# Reading a minibinder's interface with a glyoxalase

The target is a glyoxalase from the Terrabacteria group, and the binder is an 88-residue miniprotein.

Target sequence: MSVDLAEVCFLTRDVPRLAAFYRDLLGTPSDGDDPVHQTFEQNGLQISIQRDDSTEPEGRQRLVIAFTVDDVDTEHERLRGLGVQVLEPPTTRPWGARNLVVADPDGNRVYLRTLLVG

Starting design: MSRERLREIVRYILEQVEEQLEIAHELGEAASIESGATLEAVFEIGNQLIFIFRSGDSVELHVVPVRSDFDIEDLEDIYESLPERLRR

Backbone model:
Amino acid sequence: MSVDLAEVCFLTRDVPRLAAFYRDLLGTPSDGDDPVHQTFEQNGLQISIQRDDSTEPEGRQRLVIAFTVDDVDTEHERLRGLGVQVLEPPTTRPWGARNLVVADPDGNRVYLRTLLVG
Amino acid sequence: MSRERLREIVRYILEQVEEQLEIAHELGEAASIESGATLEAVFEIGNQLIFIFRSGDSVELHVVPVRSDFDIEDLEDIYESLPERLRR
């Protein structure tokens, strides 16, 4: 049986703040400036930012998501210029991914990857 | 992938990454790239890790139990539990 992934929803206490990070990261606007719920469309995947005041970060992240980009080295300089906290500079894995790791405003680690040819 | 390469990848991950969720993400990324799929995300719920893999237009979820301190054998077991198409 196959399924379709329709949405990845980030729960946060501060929707405008997290949405601003994703606006800068993805280079696209959300569906508006709603302080409770905002949505980004990425190649048929819906990425939602949803207010949830019950979120209790213990410093422990429960979701790791990665975005494939053309060139993490270019993104590295761009995101640094926007004040994004870089946790790991672009580093090539032995399996052919070049990964950049940044922090979102809630302290979650977010991966960007460039797929190196084989 | 070969057992020798899997062992090399697992050693690399365990030397570089400490958090269990990120260890799982790195392993899933390696498996997806070796097989031509894409790892979209890994998340933890309850005592389980859930991998979300994309192949073309299809998405597949793979679920494994979380362990407090993954070692080499744990990661090899996770890889061997993946669907056959991801273990090329």
């Amino acid at each position: 049986m196959s399924v379709d992934l329709a949405e990845v929803c980030f729960l946060t206490r501060d929707v405008p703040r997290l949405a601003a990070f994703y606006r800068d990261l993805l280079g696209t606007p959300s569906d508006g400036d709603d302080p409770v719920h905002q949505t980004f469309e990425q190649n048929g995947l819906q990425i939602s930012i949803q207010r949830d005041d019950s979120t209790e970060p213990e410093g422990r992240q429960r979701l790791v998501i990665a975005f494939t980009v053309d060139d993490v080295d270019t993104e590295h300089e761009r995101l640094r210029g926007l004040g994004v906290q870089v946790l790991e500079p672009p580093t090539t894995r032995p399996w052919g991914a070049r990964n950049l790791v940044v922090a979102d405003p809630d302290g979650n680690r977010v991966y960007l990857r460039t797929l190196l040819v084989g | 992938m070969s057992r020798e390469r899997l062992r090399e990848i697992v050693r690399y991950i365990l030397e570089q990454v400490e958090e269990q969720l990120e260890i799982a993400h790195e392993l899933g990324e390696a498996a997806s790239i070796e097989s031509g799929a894409t790892l979209e995300a890994v998340f933890e719920i309850g005592n389980q890790l859930i991998f979300i893999f994309r192949s073309g237009d299809s998405v597949e979820l793979h679920v494994v139990p979380v362990r407090s301190d993954f070692d080499i054998e744990d990661l090899e077991d996770i890889y061997e539990s993946l669907p056959e198409r991801l273990r090329r």

The binder's helices 1 and 2 gather around target W95, and helix 2 also lies across target V64, R109 and Y111. Binder strand 1 pairs with the target backbone from R62 to A66, while strands 2 and 3 touch target L5.

Every structure here is computed, and the binding labels come from those models, not from measurements. Each round modifies the parent sequence, the best design so far, and its replacements are kept only if predicted binding improves. Replaced positions always belong to the binder, and the residues they contact belong to the target.

## Helix 2 and the paired strand

Round 1 tries E to Q at position 22, I to V at 33 and E to R at 40. E22 bonds to target R109 and Y111, I33 rests on W95, A97 and L115, and E40 pairs with A66's backbone. Does this reduce affinity?

Prediction: Yes, affinity seems to fall sharply. No reliable pose emerges. Glutamine cannot keep the salt bridge to target R109, one possible cause among several.

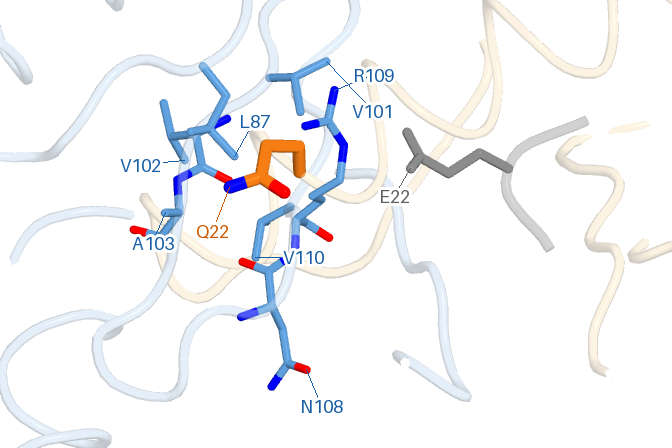
E to Q at 22, overlaid on the parent's pose near target N108, R109 and V110, with the old side chain gray, the new one orange and target residues blue. Each close-up shows one of several predicted models, with close polar atoms joined by dashes; the discussion ignores those that don't recur across predictions.

Round 2 brings I to Y at position 33, E to I at 40 and E to Y at 44. I33 touches target W95, E40 and E44 make backbone pairs, and E44 also forms a salt bridge with R60. What is the expected outcome?

Prediction: Probably unchanged binding, so the parent stays. Y33 adds a hydrogen bond to target L116's backbone, while Y44 trades the salt bridge for packing on R62. Gains and losses may cancel.

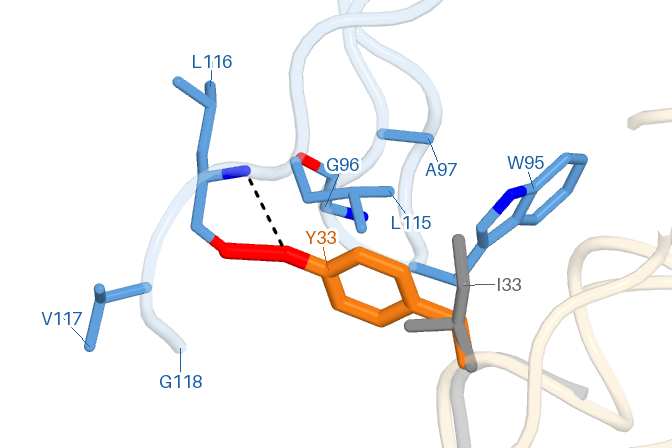
I to Y at 33, with target W95, A97, L115 and L116.

Round 3 makes I to M at position 13, E to L at 26, E to Q at 29 and E to L at 40. I13, E26 and E29 touch target W95, the two glutamates form salt bridges with R93 and R113 respectively, and E40 pairs with A66. Does binding weaken or strengthen?

Prediction: It strengthens, and this becomes the parent sequence. Both salt bridges go, but L26 packs on target W95 and Q29 still hydrogen-bonds to W95 and N99. Less charge around the tryptophan may help, though no replacement is isolated.

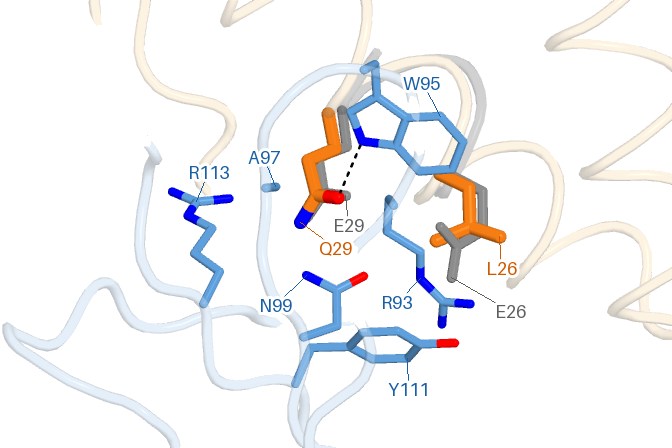
E to Q at 29 and E to L at 26, with target R93, W95, N99 and R113.

## Strand 1 and the surrounding contacts

For round 4, imagine R to N at position 5 and E to N at 44. R5 hydrogen-bonds to target P94's backbone, and E44 now forms salt bridges with both R60 and R62. How would affinity compare?

Prediction: Much lower than the parent's, with no dependable pose. Asparagine may be too short to reach target P94. Losing E44's charge is a less complete explanation, since round 2 tolerates that.

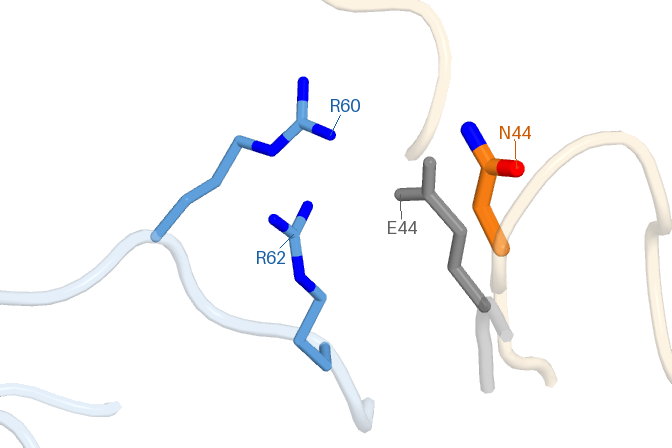
E to N at 44, overlaid on the parent's pose beside target R60 and R62.

Round 5 tests L to D at position 40 and F to Y at 43. L40 pairs with target A66's backbone, and F43 packs on L63. Does this reduce affinity?

Prediction: Yes, it seems to drop steeply. The pairing survives and Y43 also touches target R62, but binder Q29 loses its bond to N99. Aspartate generally favors strands poorly, which could contribute.

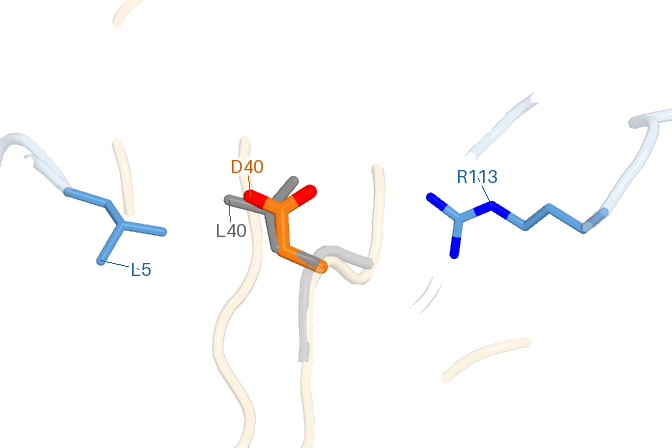
L to D at 40, with target L5 and R113.

Round 6 combines L to A at position 21, L to I at 40, A to T at 41 and I to V at 52. L21 covers target R62 to V64, L40 pairs with A66, A41 grazes L63 to I65, and I52 brushes L5. What outcome is expected?

Prediction: Probably greatly diminished binding. A21 reaches only target R62, and I40 loses the backbone pairing, although T41 bonds to V64's backbone. Uncovering the hydrophobic L63 and V64 is a plausible cost.

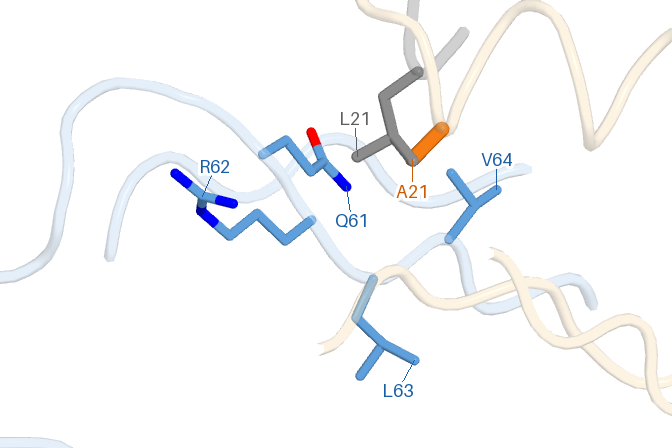
L to A at 21, with target Q61 to V64.

Round 7 introduces R to Q at position 5, F to E at 43, E to Q at 44 and V to L at 59. The old residues contact target P94, L63, the R60 and R62 pair, and L5, respectively. Does binding weaken or strengthen?

Prediction: It weakens greatly, and the model finds no convincing pose. A charge beside hydrophobic target L63 could be unfavorable, but the replacements cannot be separated.

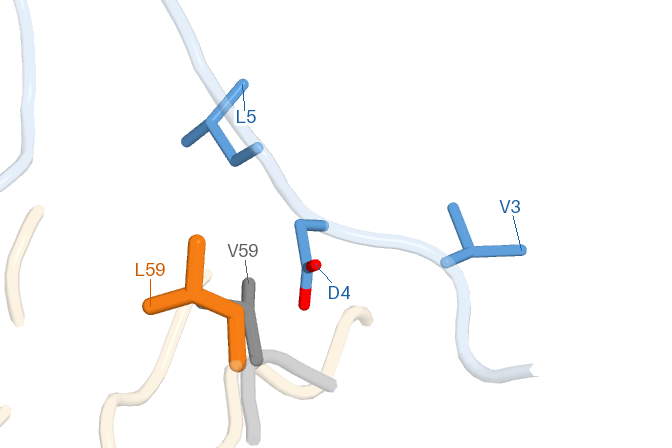
V to L at 59, with target V3, D4 and L5.

For round 8, picture E to N at position 22, L to I at 26, A to Y at 41 and V to F at 59. E22 bonds to target R109 and Y111, L26 touches W95, A41 skims L63 to I65, and V59 meets L5. How would affinity compare?

Prediction: Far lower, with the pose left uncertain. Position 22 again loses its charge, and the aromatic rings may crowd sites that held small residues.

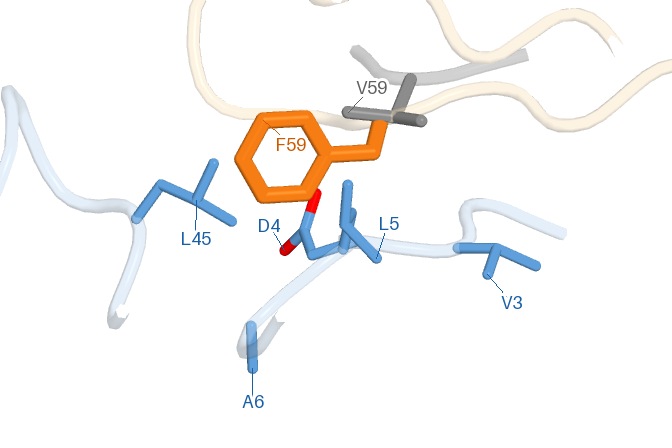
V to F at 59, overlaid on the parent's pose near target V3, L5 and L45.

## The W95 region and the target strands

Round 9 makes M to I at position 13 and L to I at 39. M13 packs on target W95, and L39 hydrogen-bonds through the backbone to R113. Does this reduce affinity?

Prediction: No, affinity seems to increase, giving a new parent sequence. Both contacts persist, binder L26 gains target R93, and binder I33 leaves A97 and L115. These shifts do not clearly explain the gain, though isoleucine's preference for strands might help at 39.

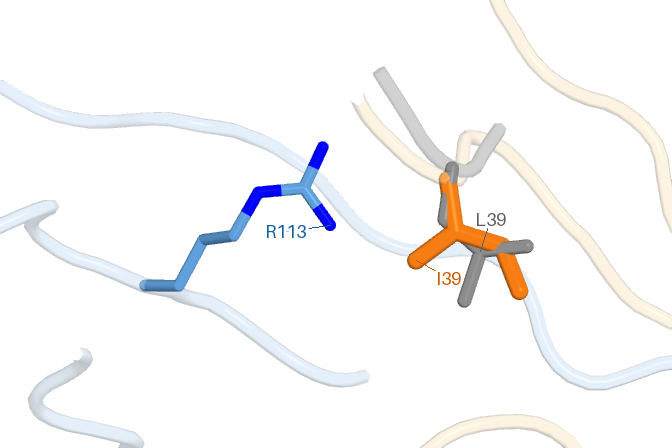
L to I at 39, with target R113.

Round 10 tries V to I at position 17, L to A at 26, V to A at 42 and R to E at 54. V17 grazes target Y111, L26 packs on R93 and W95, V42 pairs with V64, and R54 bonds to N43's backbone. What is the expected outcome?

Prediction: Probably much diminished binding, as no trustworthy pose appears. The alanines may strip packing from target W95 and destabilize the binder's paired strand.

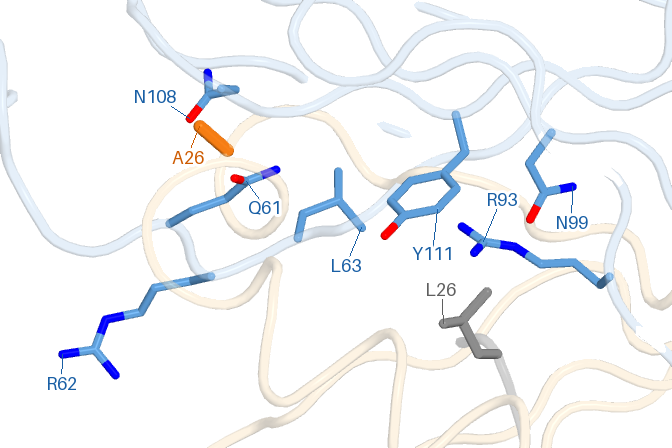
L to A at 26, overlaid on the parent's pose near target R93, N99 and Y111.

Round 11 brings R to E at position 5, L to Y at 21, A to V at 41 and I to V at 52. R5 bonds to target P94, L21 covers R62 to V64, A41 lightly touches L63 to I65, and I52 packs on L5. Does binding weaken or strengthen?

Prediction: It weakens greatly. Y21 adds a bond to target Q61's backbone, but E5 has no lasting contact and binder V59 leaves L5. Glutamate cannot donate arginine's hydrogen bond, which may be part of the cost.

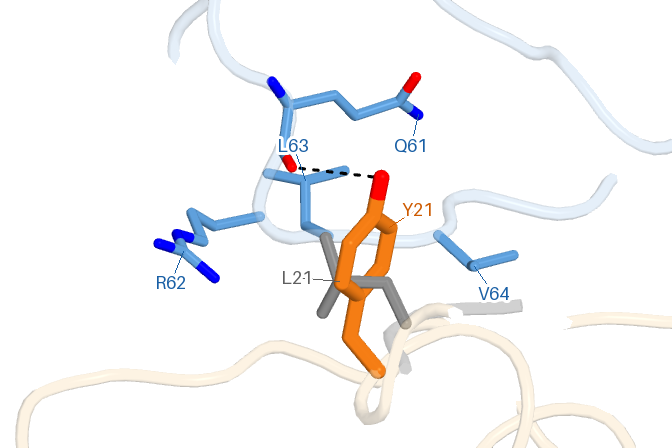
L to Y at 21, with target Q61 to V64.

For round 12, imagine Q to E at position 29, A to V at 30 and R to Y at 67. Q29 bonds to target W95 and N99, A30 packs on W95, and R67 has no persistent partner. How would affinity compare?

Prediction: Lower than the parent's. E29 regains the salt bridge to target R113, yet binder L25's predecessor is not spared: H25 loses A66, while binder L26 loses R93. A bulkier V30 against W95 may nudge the helix.

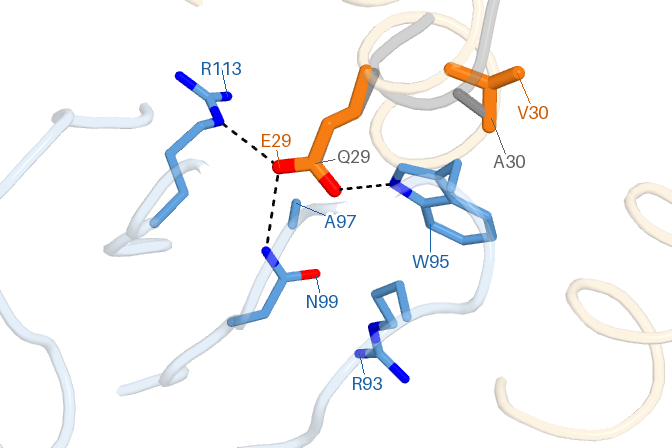
Q to E at 29 and A to V at 30, with target W95, N99 and R113.

## The L5 patch and the face of helix 2

Round 13 tests I to Y at position 52 and V to I at 59, where both old residues pack on target L5. Does this reduce affinity?

Prediction: Yes, affinity seems to decrease. Both new residues still touch target L5, and I59 adds backbone pairing with V3, so the contacts leave the loss unexplained.

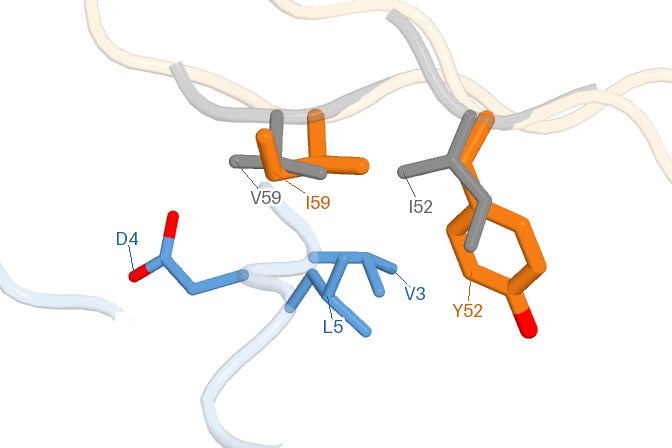
V to I at 59 and I to Y at 52, with target V3, D4 and L5.

Round 14 combines L to Y at position 21, H to F at 25 and I to Q at 39. L21 covers target R62 to V64, H25 packs on V64, A66 and Y111, and I39 bonds to R113. What outcome is expected?

Prediction: Probably diminished binding. The new rings keep the same partners, but Q39 loses the bond to target R113 and binder E22 loses Y111. The added bulk may displace helix 2.

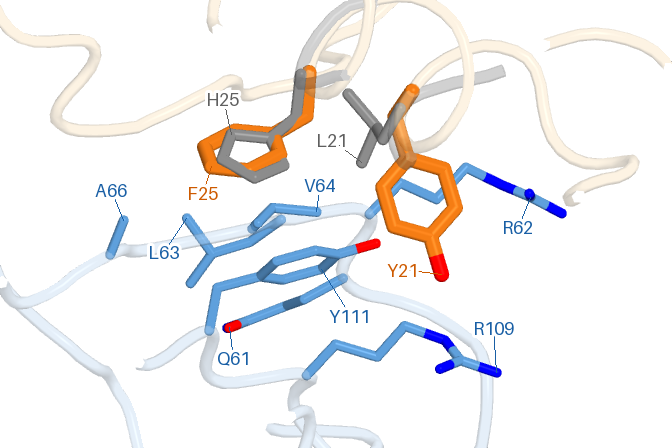
L to Y at 21 and H to F at 25, with target R62, V64, A66 and Y111.

Round 15 makes E to D at position 22, H to L at 25 and F to A at 43. E22 bonds to target R109 and Y111, H25 lies on V64, A66 and Y111, and F43 packs on L63. Does binding weaken or strengthen?

Prediction: It strengthens, and this becomes the parent sequence. D22 and L25 keep their partners, A43 only brushes target R62 and L63, and binder A41 settles onto I65. Smaller side chains may together allow a closer fit, with leucine suiting the hydrophobic patch.

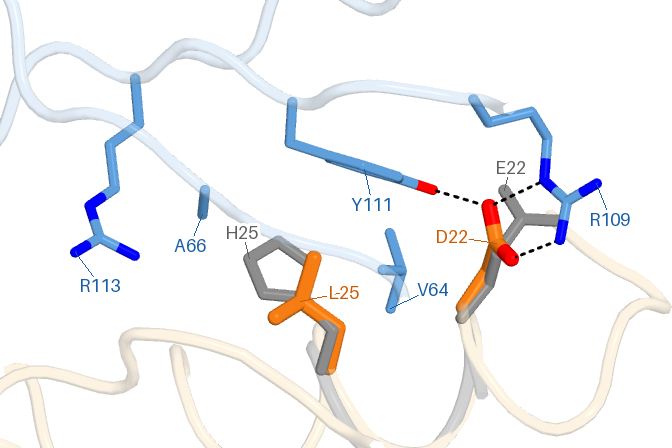
E to D at 22 and H to L at 25, with target V64, A66, R109 and Y111.

For round 16, picture V to I at position 17, L to E at 26 and I to L at 52. V17 skims target Y111, L26 packs on R93 and W95, and I52 grazes L5. How would affinity compare?

Prediction: Lower than the parent's. E26 forms a salt bridge with target R93 and hydrogen bonds to N99 and Y111, while binder Y12 loses its bond to R93. The new bonds may not repay the cost of burying a charge beside W95.

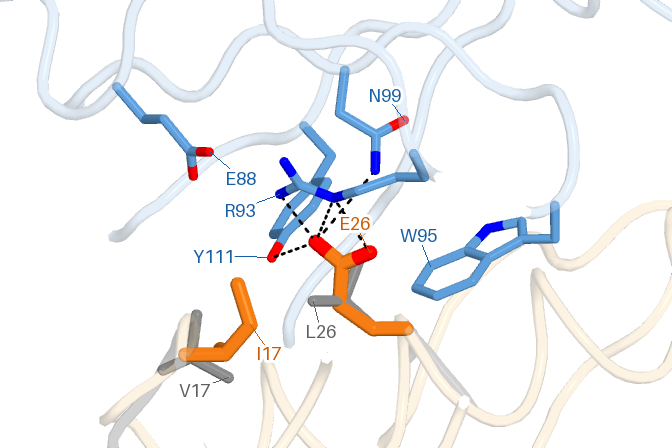
L to E at 26 and V to I at 17, with target E88, R93, W95 and Y111.

Round 17 introduces R to K at position 5, A to K at 30, E to Q at 34 and A to N at 41. R5 bonds to target P94, A30 touches W95, E34 has no stable partner, and A41 packs on I65. Does this reduce affinity?

Prediction: Yes, it seems to fall sharply, leaving no reliable pose. Larger polar residues at 30 and 41 may fit poorly against the target's hydrophobic side chains.

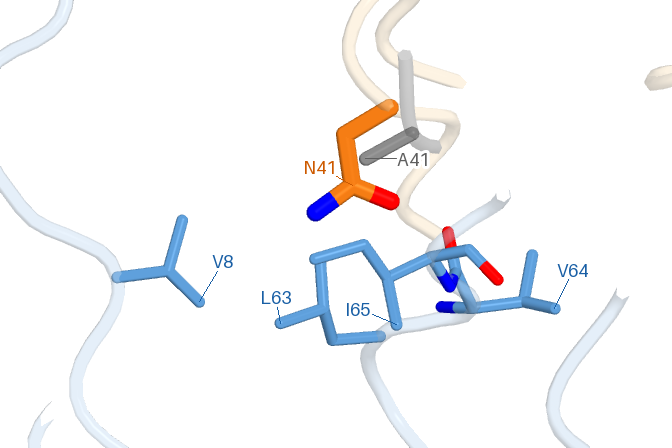
A to N at 41, overlaid on the parent's pose near target V8 and L63 to I65.

Round 18 tries Q to E at position 29 and I to L at 52. Q29 bonds to target W95 and N99, and I52 brushes L5. What is the expected outcome?

Prediction: Probably unchanged binding, so the parent stays. E29 adds the salt bridge to target R113 and L52 packs on L5, without evident benefit. This suggests that the other replacements account for the losses in rounds 12 and 16.

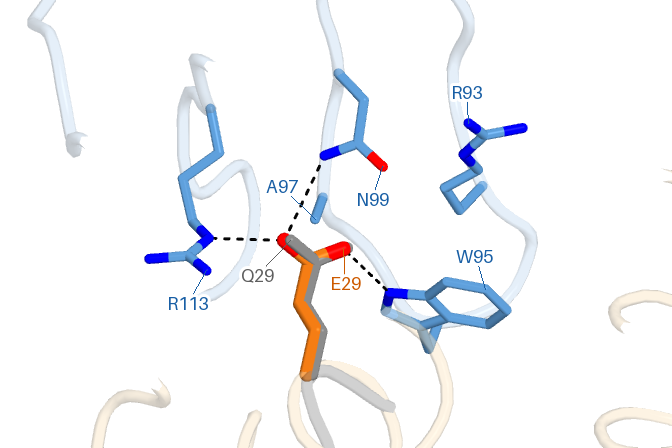
Q to E at 29, with target W95, A97, N99 and R113.

## What this target asks of a binder

The best design comes from round 15 and also carries rounds 3 and 9. Its interface is modelled with confidence, and it is predicted to bind far better than the start.

Final design: MSRERLREIVRYILEQVEEQLDIALLLGQAASIESGATILAVAEIGNQLIFIFRSGDSVELHVVPVRSDFDIEDLEDIYESLPERLRR

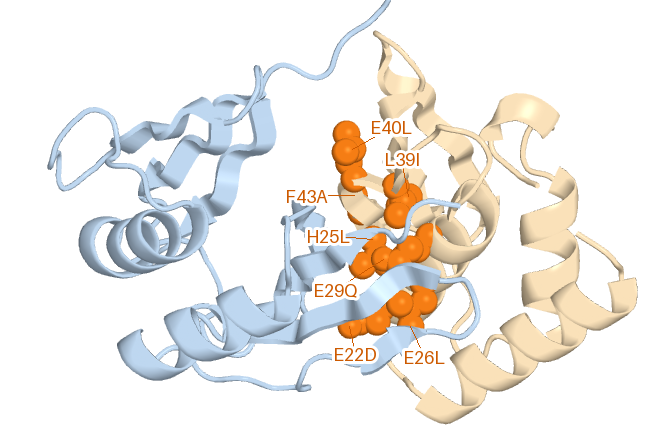
The final complex, with the target pale blue, the binder pale orange and side chains that differ from the start as orange spheres.

Because the replacements come in groups, each preference is an inference. Around target W95, the predictions favor packing from binder I9, Y12, I13, L26 and I33, a small A30, and glutamine or glutamate at 29 to bond with W95 and N99. They also favor an acidic residue at binder position 22, facing target R109 and Y111, and leucines at 21 and 25 over target V64.

On binder strand 1, the predictions favor intact backbone pairing through positions 40, 42 and 44, with I39, L40 and alanines at 41 and 43. Binder R5, which reaches target P94, and V59, which rests on target L5, appear worth keeping.

The predictions disfavor designs that neutralize binder position 22, put charge back at 26, enlarge 30 or 41, or place aromatic rings at 21. Extra salt bridges and hydrogen bonds do not reliably improve predicted binding, and a close fit against the target's hydrophobic surfaces seems to matter more.